# Editing a minibinder against an Oceanithermus AIG2-like protein

A tyrosine on a loop, next to an arginine, is the landmark of this site on the gamma-glutamylcyclotransferase AIG2-like domain-containing protein from Oceanithermus. The binder is a helical minibinder of 66 residues.

Target sequence, possibly one domain of the protein: MEVAGVFAYGSLLPGERYHAVARRAGLLRRTPARLEGHRLYALPAGYPAAVPGAGAVEGELFEFRDLEAALRVLDRFEAADGLYRRVVVRVKTPAGVRRAWAYLAEAAAVARRGGVPWPSGRWRGRRA

Starting binder: SEEEEANENFKSVEDWAKELRRLHREHVADARKRAAALGLDPDHPAVVAYVATMDKAADNFIASLD

Backbone model:
């Protein structure tokens, strides 16, 4: 199964502050997607991190004109925090399961930063 | 027009870097406000550290785009 793109679940989503980064990276197509077997956390500074564990994270599969070029842009953007690692995951879409890159955190790192569970698994449209 | 064409792509690396610097600085500046809006502690040590270190990191992040 070929890697189709990047699973976005936080600040890169439409309507979120950094969506322009995805567009600059050559965003071509967006599909609703769900990452099972992962749990969403809110960090104290008010941004999300997904971690392997019981649950699901809602987001979108981003497909790009040139995935390798997009990953170079996104890796630089995500590296600024130092929290995330890029891994291949499987996401459910309306058209079936797709492989995608995702920027995920480790449970220990989230715990050290004081992360709290975000049970809905949905960052976009969140309420205070 | 050139402005309409630029909406699809930034006209230059400099234009994109300026936009990203602005967005990043706003994100860092909003950290306490975002924490409060989510029902989190805006004085949490991690928020304080984020603001103190990531404000400087905005310049480093933008420089890395060159």
């Amino acid at each position: 199964m070929e890697v189709a793109g990047v699973f976005a679940y936080g600040s890169l989503l439409p309507g979120e502050r950094y969506h322009a980064v995805a567009r600059r990276a050559g965003l071509l197509r967006r599909t609703p997607a769900r990452l099972e077997g992962h749990r969403l956390y809110a960090l104290p500074a008010g941004y999300p991190a997904a971690v392997p564990g019981a649950g699901a994270v809602e987001g979108e599969l981003f497909e790009f004109r040139d995935l390798e070029a997009a990953l170079r842009v996104l890796d630089r953007f995500e590296a600024a925090d130092g929290l995330y690692r890029r891994v291949v995951v499987r996401v459910k879409t309306p058209a079936g399961v797709r492989r995608a890159w995702a920027y995920l955190a480790e449970a220990a790192a989230v715990a050290r930063r004081g992360g709290v569970p975000w049970p809905s698994g949905r960052w976009r449209g969140r309420r205070a | 027009s050139e402005e309409e064409e630029a909406n699809e792509n930034f006209k230059s690396v400099e234009d994109w870097a300026k936009e990203l610097r602005r967005l990043h600085r706003e994100h860092v500046a909003d950290a306490r406000k975002r924490a409060a809006a989510l029902g989190l502690d805006p004085d949490h040590p991690a928020v304080v550290a984020y603001v103190a270190t990531m404000d400087k990191a905005a310049d480093n992040f933008i420089a890395s785009l060159d």

That tyrosine is target Y18, and its neighbour is R17. The site also includes helical stretches at A20–R24 and V73–D81, and a loop carrying P44 and A45. All structures and binding effects here are computed, and only experiments could confirm them.

Mutant 1. The edit is W16D, in the binder's second helix, where the tryptophan rests against target R24. With this variant, binding is expected to fall sharply relative to the starting design. No reliable bound arrangement emerges. Aspartate could in principle pair with arginine, but it probably cannot replace the broad surface of an aromatic ring. The starting design remains the current lead.

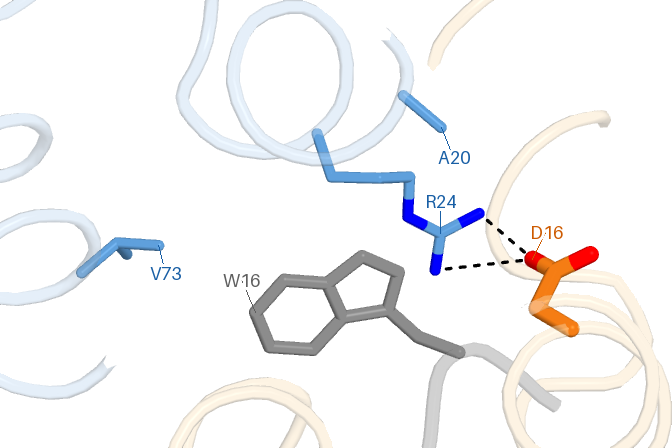
W16D near target A20, R24 and V73, with the old side chain gray, the new one orange and target residues blue. Throughout, dashed lines are the polar contacts of just the one model drawn; only those that persist from model to model count as bonds in the text.

Mutant 2. V47F enlarges a valine in the binder's third helix that sits against target P44. The thing to know about V47F is that it is predicted to weaken the interaction greatly. The binder can no longer be placed with confidence, perhaps because a phenyl ring needs more room than this spot offers. Valine stays.

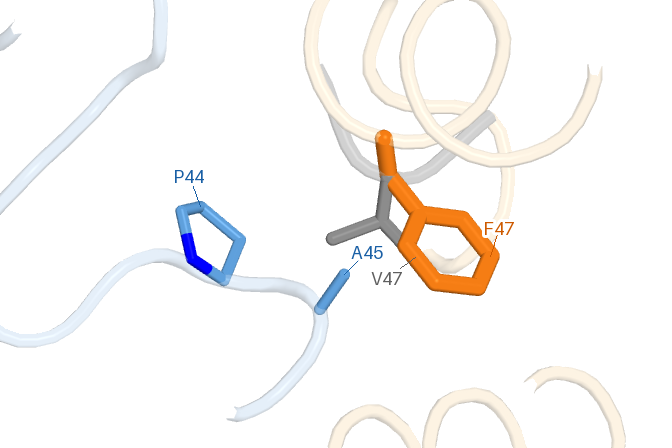
V47F beside target P44 and A45.

Mutant 3. L38K changes a leucine late in the binder's second helix that contacts target G46, W118, W123 and R126. It yields a binder expected to grip far less firmly than the current lead. There is no dependable complex to inspect. A positive charge is plausibly unwelcome in a largely nonpolar patch bordered by arginine, and the edit is dropped.

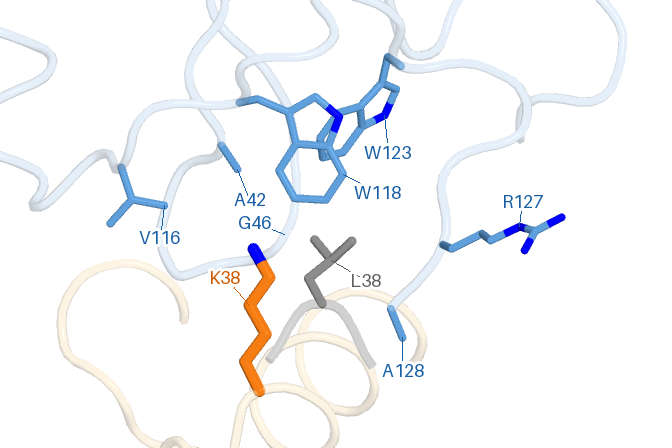
L38K laid onto the earlier design's pose, near target G46, V116, W118 and W123.

Mutant 4. A31Y replaces a second-helix alanine of the binder that only grazes target A45. Predicted call: it enhances binding. The tyrosine lies against target P44 and A45, and the binder shifts position. Binder H27 gains hydrogen bonds to target Y18 and the A45 backbone, while binder H24 loses its bond to Y18. Binder R34 gives up its bond to the target G46 backbone and trades one like-charged neighbour, R17, for another, R126. Aromatic rings pack well on proline, which may explain the gain, although the rearrangement could also contribute. This mutant becomes the current lead.

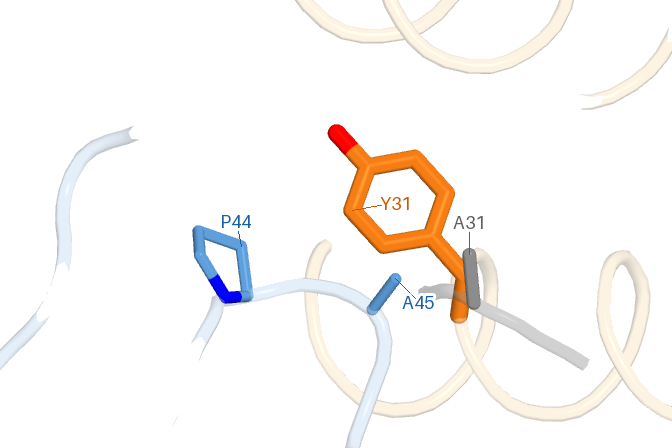
A31Y beside target P44 and A45.

Mutant 5. E8G removes a glutamate side chain, in the loop after the binder's first helix, that has no lasting contact with the target. With E8G, the binder is predicted to grip better. The glycine backbone forms a hydrogen bond to target R24. Glycine allows backbone angles that other residues resist, so the loop can probably turn toward the arginine more easily. E8G joins A31Y in the current lead.

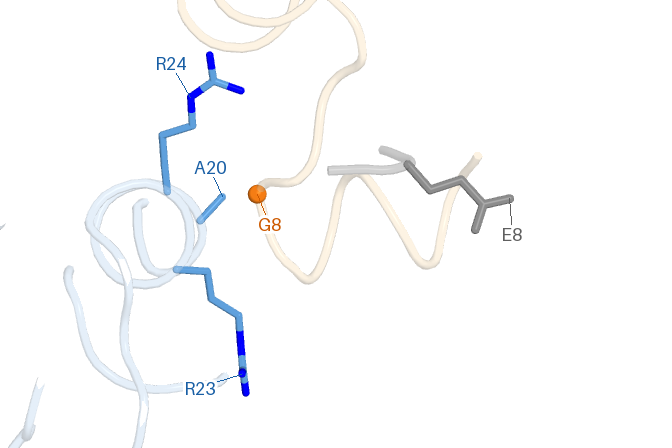
E8G near target A20, R23 and R24, with the old binder laid onto the mutant's pose.

Mutant 6. L23D puts aspartate in the binder's second helix, where leucine leans on target Y18. Once this edit is made, binding is expected to drop far below that of the current lead. No convincing complex forms in the prediction. The tyrosine ring likely needs a nonpolar partner, and a carboxylate would be costly to shield from water there. Leucine is kept.

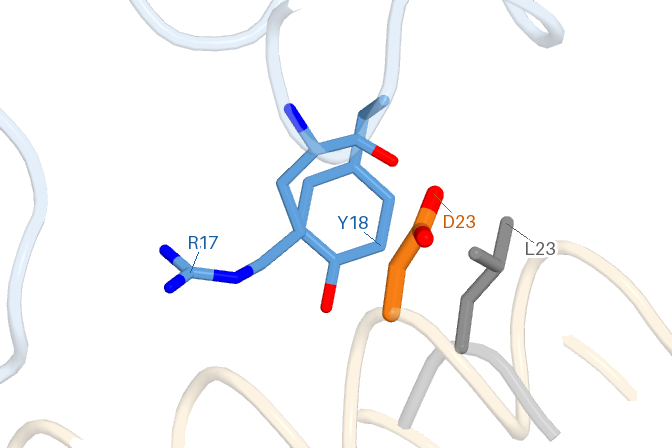
L23D beside target R17 and Y18.

Mutant 7. Y31L swaps the binder tyrosine that covers target P44 for leucine. The point to note is a large predicted weakening of the interaction. The binder's placement becomes uncertain. Since both alanine and leucine fare worse than tyrosine, nonpolar character alone seems insufficient, and the flat ring may be what suits the proline. The current lead retains Y31.

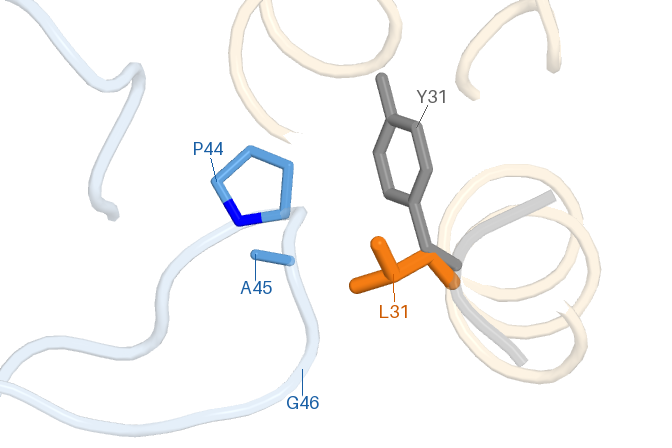
Y31L near target P44, A45 and G46.

Mutant 8. A6E and N7D add acids to the binder's first helix, where A6 brushes target R23 and N7 rests against it. The pair yields a binder predicted to hold about as firmly as the current lead. E6 finds no regular partner, D7 only skims R23, and binder H27 loses its packing against target A45. Neither acid forms a salt bridge, which suggests that opposite charge nearby is not enough. Neither edit is kept.

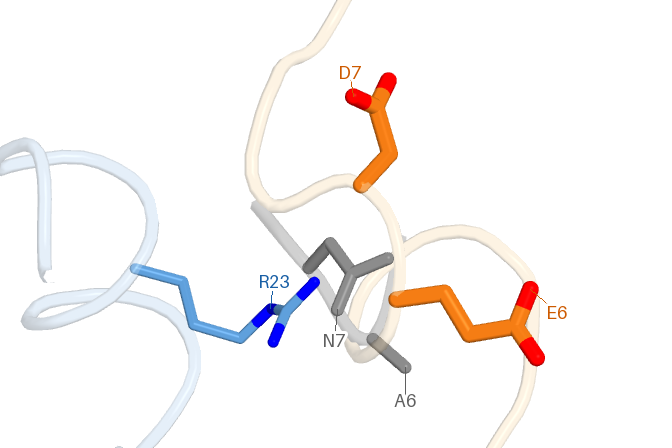
A6E and N7D beside target R23.

Mutant 9. H27R and A37K both fall in the binder's second helix. H27 nestles among target R17, Y18, A45 and Y47, hydrogen bonding to Y18 and the A45 backbone, whereas A37 has no consistent contact. Predicted call: binding is greatly reduced. No trustworthy pose results. H27R is the likelier cause, since it puts a long cation beside target R17 in place of a compact, well-connected ring, but the edits are not tested separately. Both are dropped.

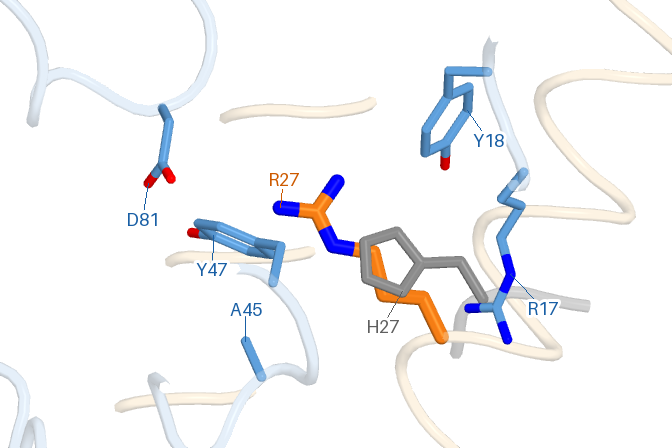
H27R among target R17, Y18, A45, Y47 and D81.

Mutant 10. D30A removes a second-helix acid of the binder that forms a salt bridge with target R17, and A57I enlarges a third-helix alanine lying against target A80. With both, the binder is expected to grip far worse. Its position on the target is unresolved. The lost charge pair, crowding by the branched isoleucine, or both could be responsible. The current lead is unchanged.

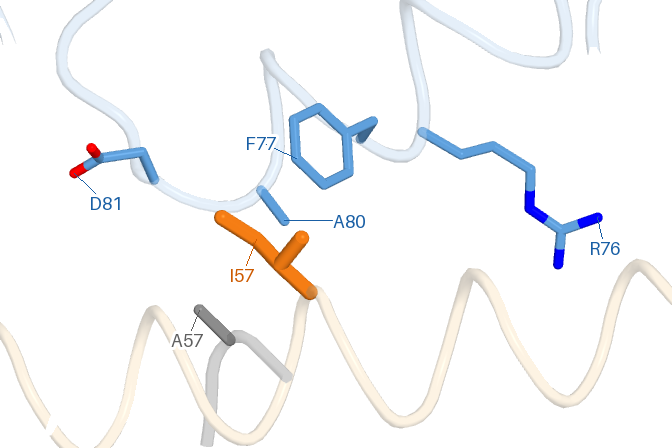
A57I near target R76, F77, A80 and D81.

Mutant 11. N7W replaces the binder asparagine that contacts target R23, and R34M replaces a second-helix arginine in light contact with target P44, A45, G46 and A128. For this variant, binding is expected to decrease relative to the current lead. W7 settles on target A20, and M34 just reaches P44. Binder Y50 gains a hydrogen bond to target Y47 and binder F61 meets V73, but packing is lost between Y50 and P44, and from binder H27 and M54 to A45. These mixed changes give no clear explanation, and neither edit is carried forward.

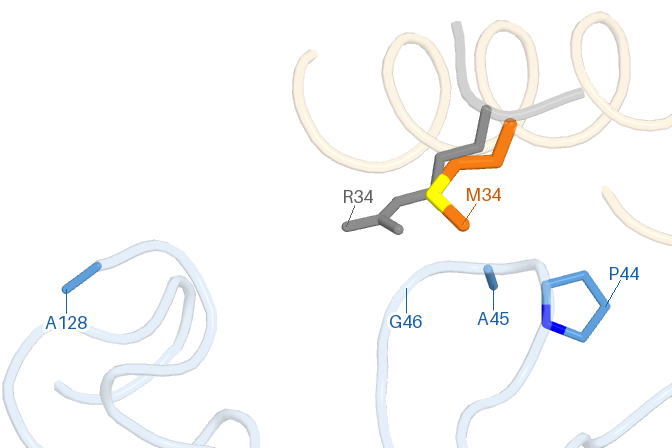
R34M near target P44, A45, G46 and A128.

Mutant 12. A36K alters a second-helix alanine of the binder that makes no sustained contact with the target. The thing to know here is that the predicted interaction is essentially unchanged. The lysine also finds no partner, presumably because it faces solvent. Binder H27 loses its packing on target A45 at no evident cost. The current lead keeps alanine.

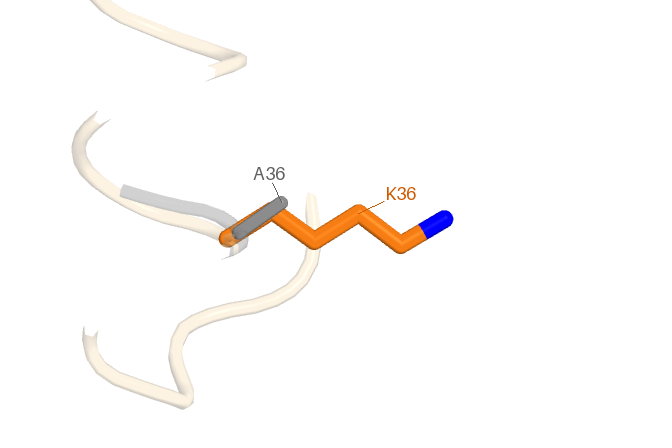
A36K, with no target residue close enough to be drawn.

Mutant 13. W16F shrinks the binder ring that now lies across target A20, V21 and R24, while R34T shortens the arginine that skims P44, A45, G46 and A128. Together they yield a binder expected to grip about as firmly as the current lead. F16 covers the same residues, and T34 grazes P44. Binder L23 and F61 pick up target R17 and V21 respectively, while binder Y50 and M54 lose their packing on P44 and A45. A smaller aromatic appears sufficient at position 16, and arginine seems dispensable at 34 in this combination. The edits are not adopted.

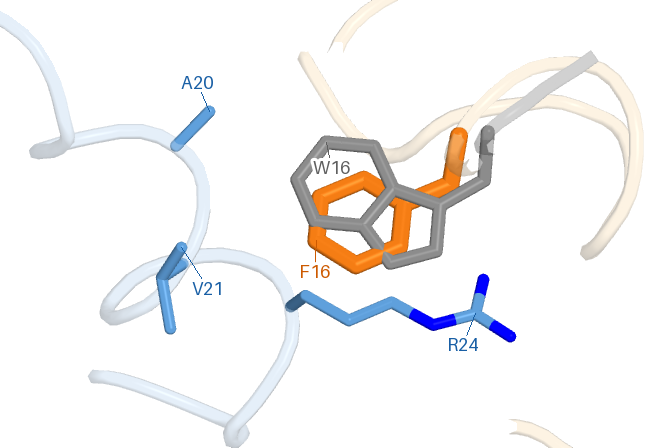
W16F beside target A20, V21 and R24.

Mutant 14. N7Y and Y31M change the binder residues resting on target R23 and P44, respectively. Predicted call: binding falls steeply. The complex is too uncertain for contacts to be read. The resemblance to Y31L points toward loss of the ring at position 31, although N7Y may share the blame. Both edits are set aside.

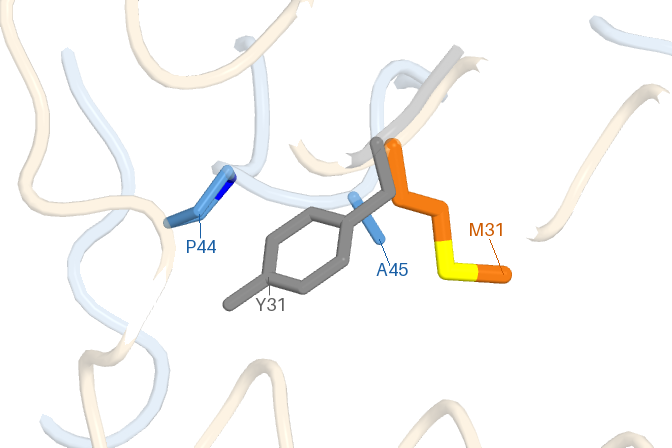
Y31M beside target P44 and A45.

Mutant 15. Y50Q and N60K lie in the binder's third helix, where Y50 presses on target P44 and A45 and N60 has no stable partner. With these edits, the binder is predicted to grip better. Q50 touches the same loop only lightly, K60 lies against target A80, and binder H27 loses its packing on A45. Lysine's long chain may add useful surface, and its charge may suit nearby target D81, though no salt bridge appears. Neither edit can be credited alone, and both enter the current lead.

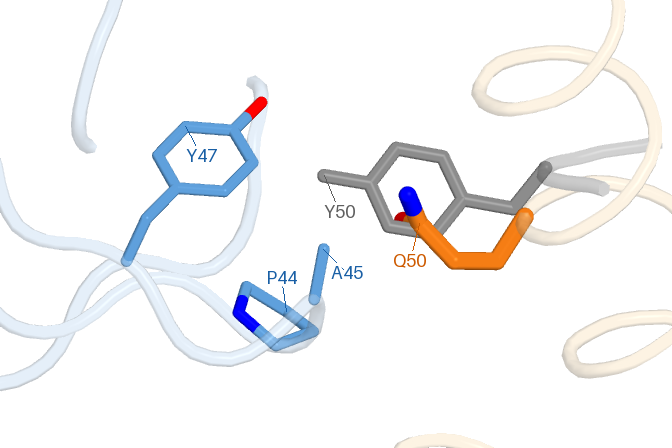
Y50Q near target P44, A45 and Y47.

Mutant 16. W16F is now paired with D41S. Binder W16 spans target A20, V21 and R24, and D41, in the loop between the binder's second and third helices, does not regularly meet the target. Once both edits are made, binding is expected to stay level with the current lead. F16 preserves the tryptophan's contacts, and S41 remains unengaged. Binder L23 gains contact with target R17, while binder D66 loses its salt bridge to R76. Phenylalanine again seems an adequate substitute, but the current lead stands.

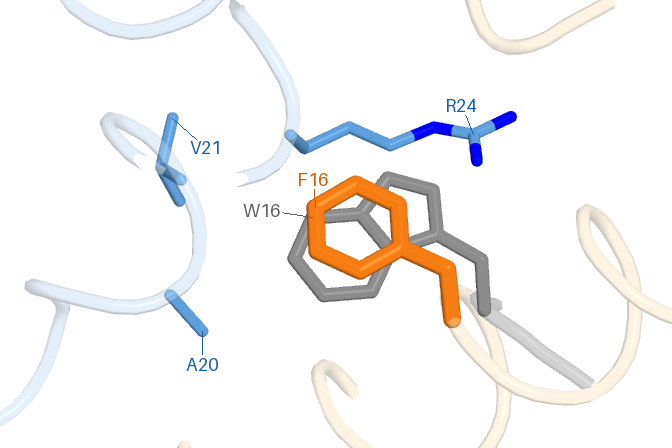
W16F with target A20, V21 and R24.

Mutant 17. E19F replaces a second-helix glutamate of the binder that has no persistent target contact. What matters about E19F is that it leaves the predicted interaction about where it was. The ring only brushes target A20, and binder E26 loses its salt bridge to R17. The new contact may be too slight to matter, or the changes may offset each other. The edit is not kept.

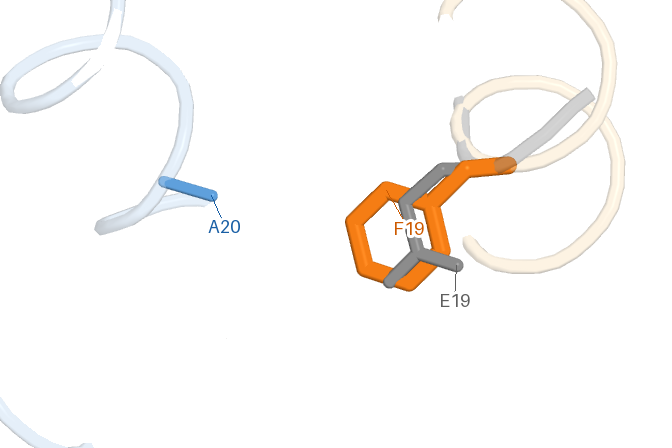
E19F beside target A20.

The best design overall is mutant 15, which carries E8G, A31Y, Y50Q and N60K. It is predicted to bind far better than the starting design, and its interface is modelled with confidence.

Final binder: SEEEEANGNFKSVEDWAKELRRLHREHVADYRKRAAALGLDPDHPAVVAQVATMDKAADKFIASLD

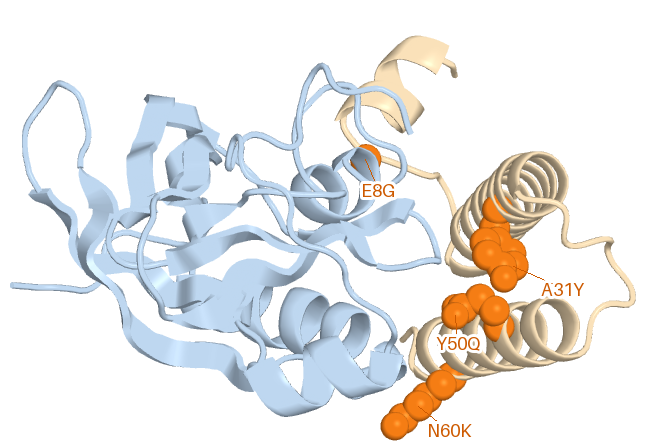
The final complex, with the target pale blue, the binder pale orange and side chains that differ from the start as orange spheres.

For this target, the predictions favor aromatic rings at two binder positions. Position 16 lies across target A20, V21 and R24, and accepts tryptophan or phenylalanine. Position 31 covers target P44, where tyrosine is the best residue tried. Between them, target Y18 is served by nonpolar L23 and by H27, which hydrogen bonds to both Y18 and the A45 backbone. Binder E26 and D30 supply acids for target R17. The case for keeping H27 and D30 rests on their contacts and on paired edits.

Around this centre, the predictions favor glycine at binder position 8, whose backbone meets target R24, and the combination of Q50 with K60. The binder's third helix sets M54 against target A45, A57 and K60 against A80, and F61 against R76 and F77. Binder S64 and D66 also engage R76.

The predictions argue against aspartate at binder positions 16 and 23, and against trading the ring at 31 for an aliphatic chain. In the starting pose they also disfavor lysine at 38 and phenylalanine at 47, although neither position is a main contact in the final complex. Adding charge or bulk where the side chain scarcely reaches the target, as at 6, 19 and 36, brings no expected gain.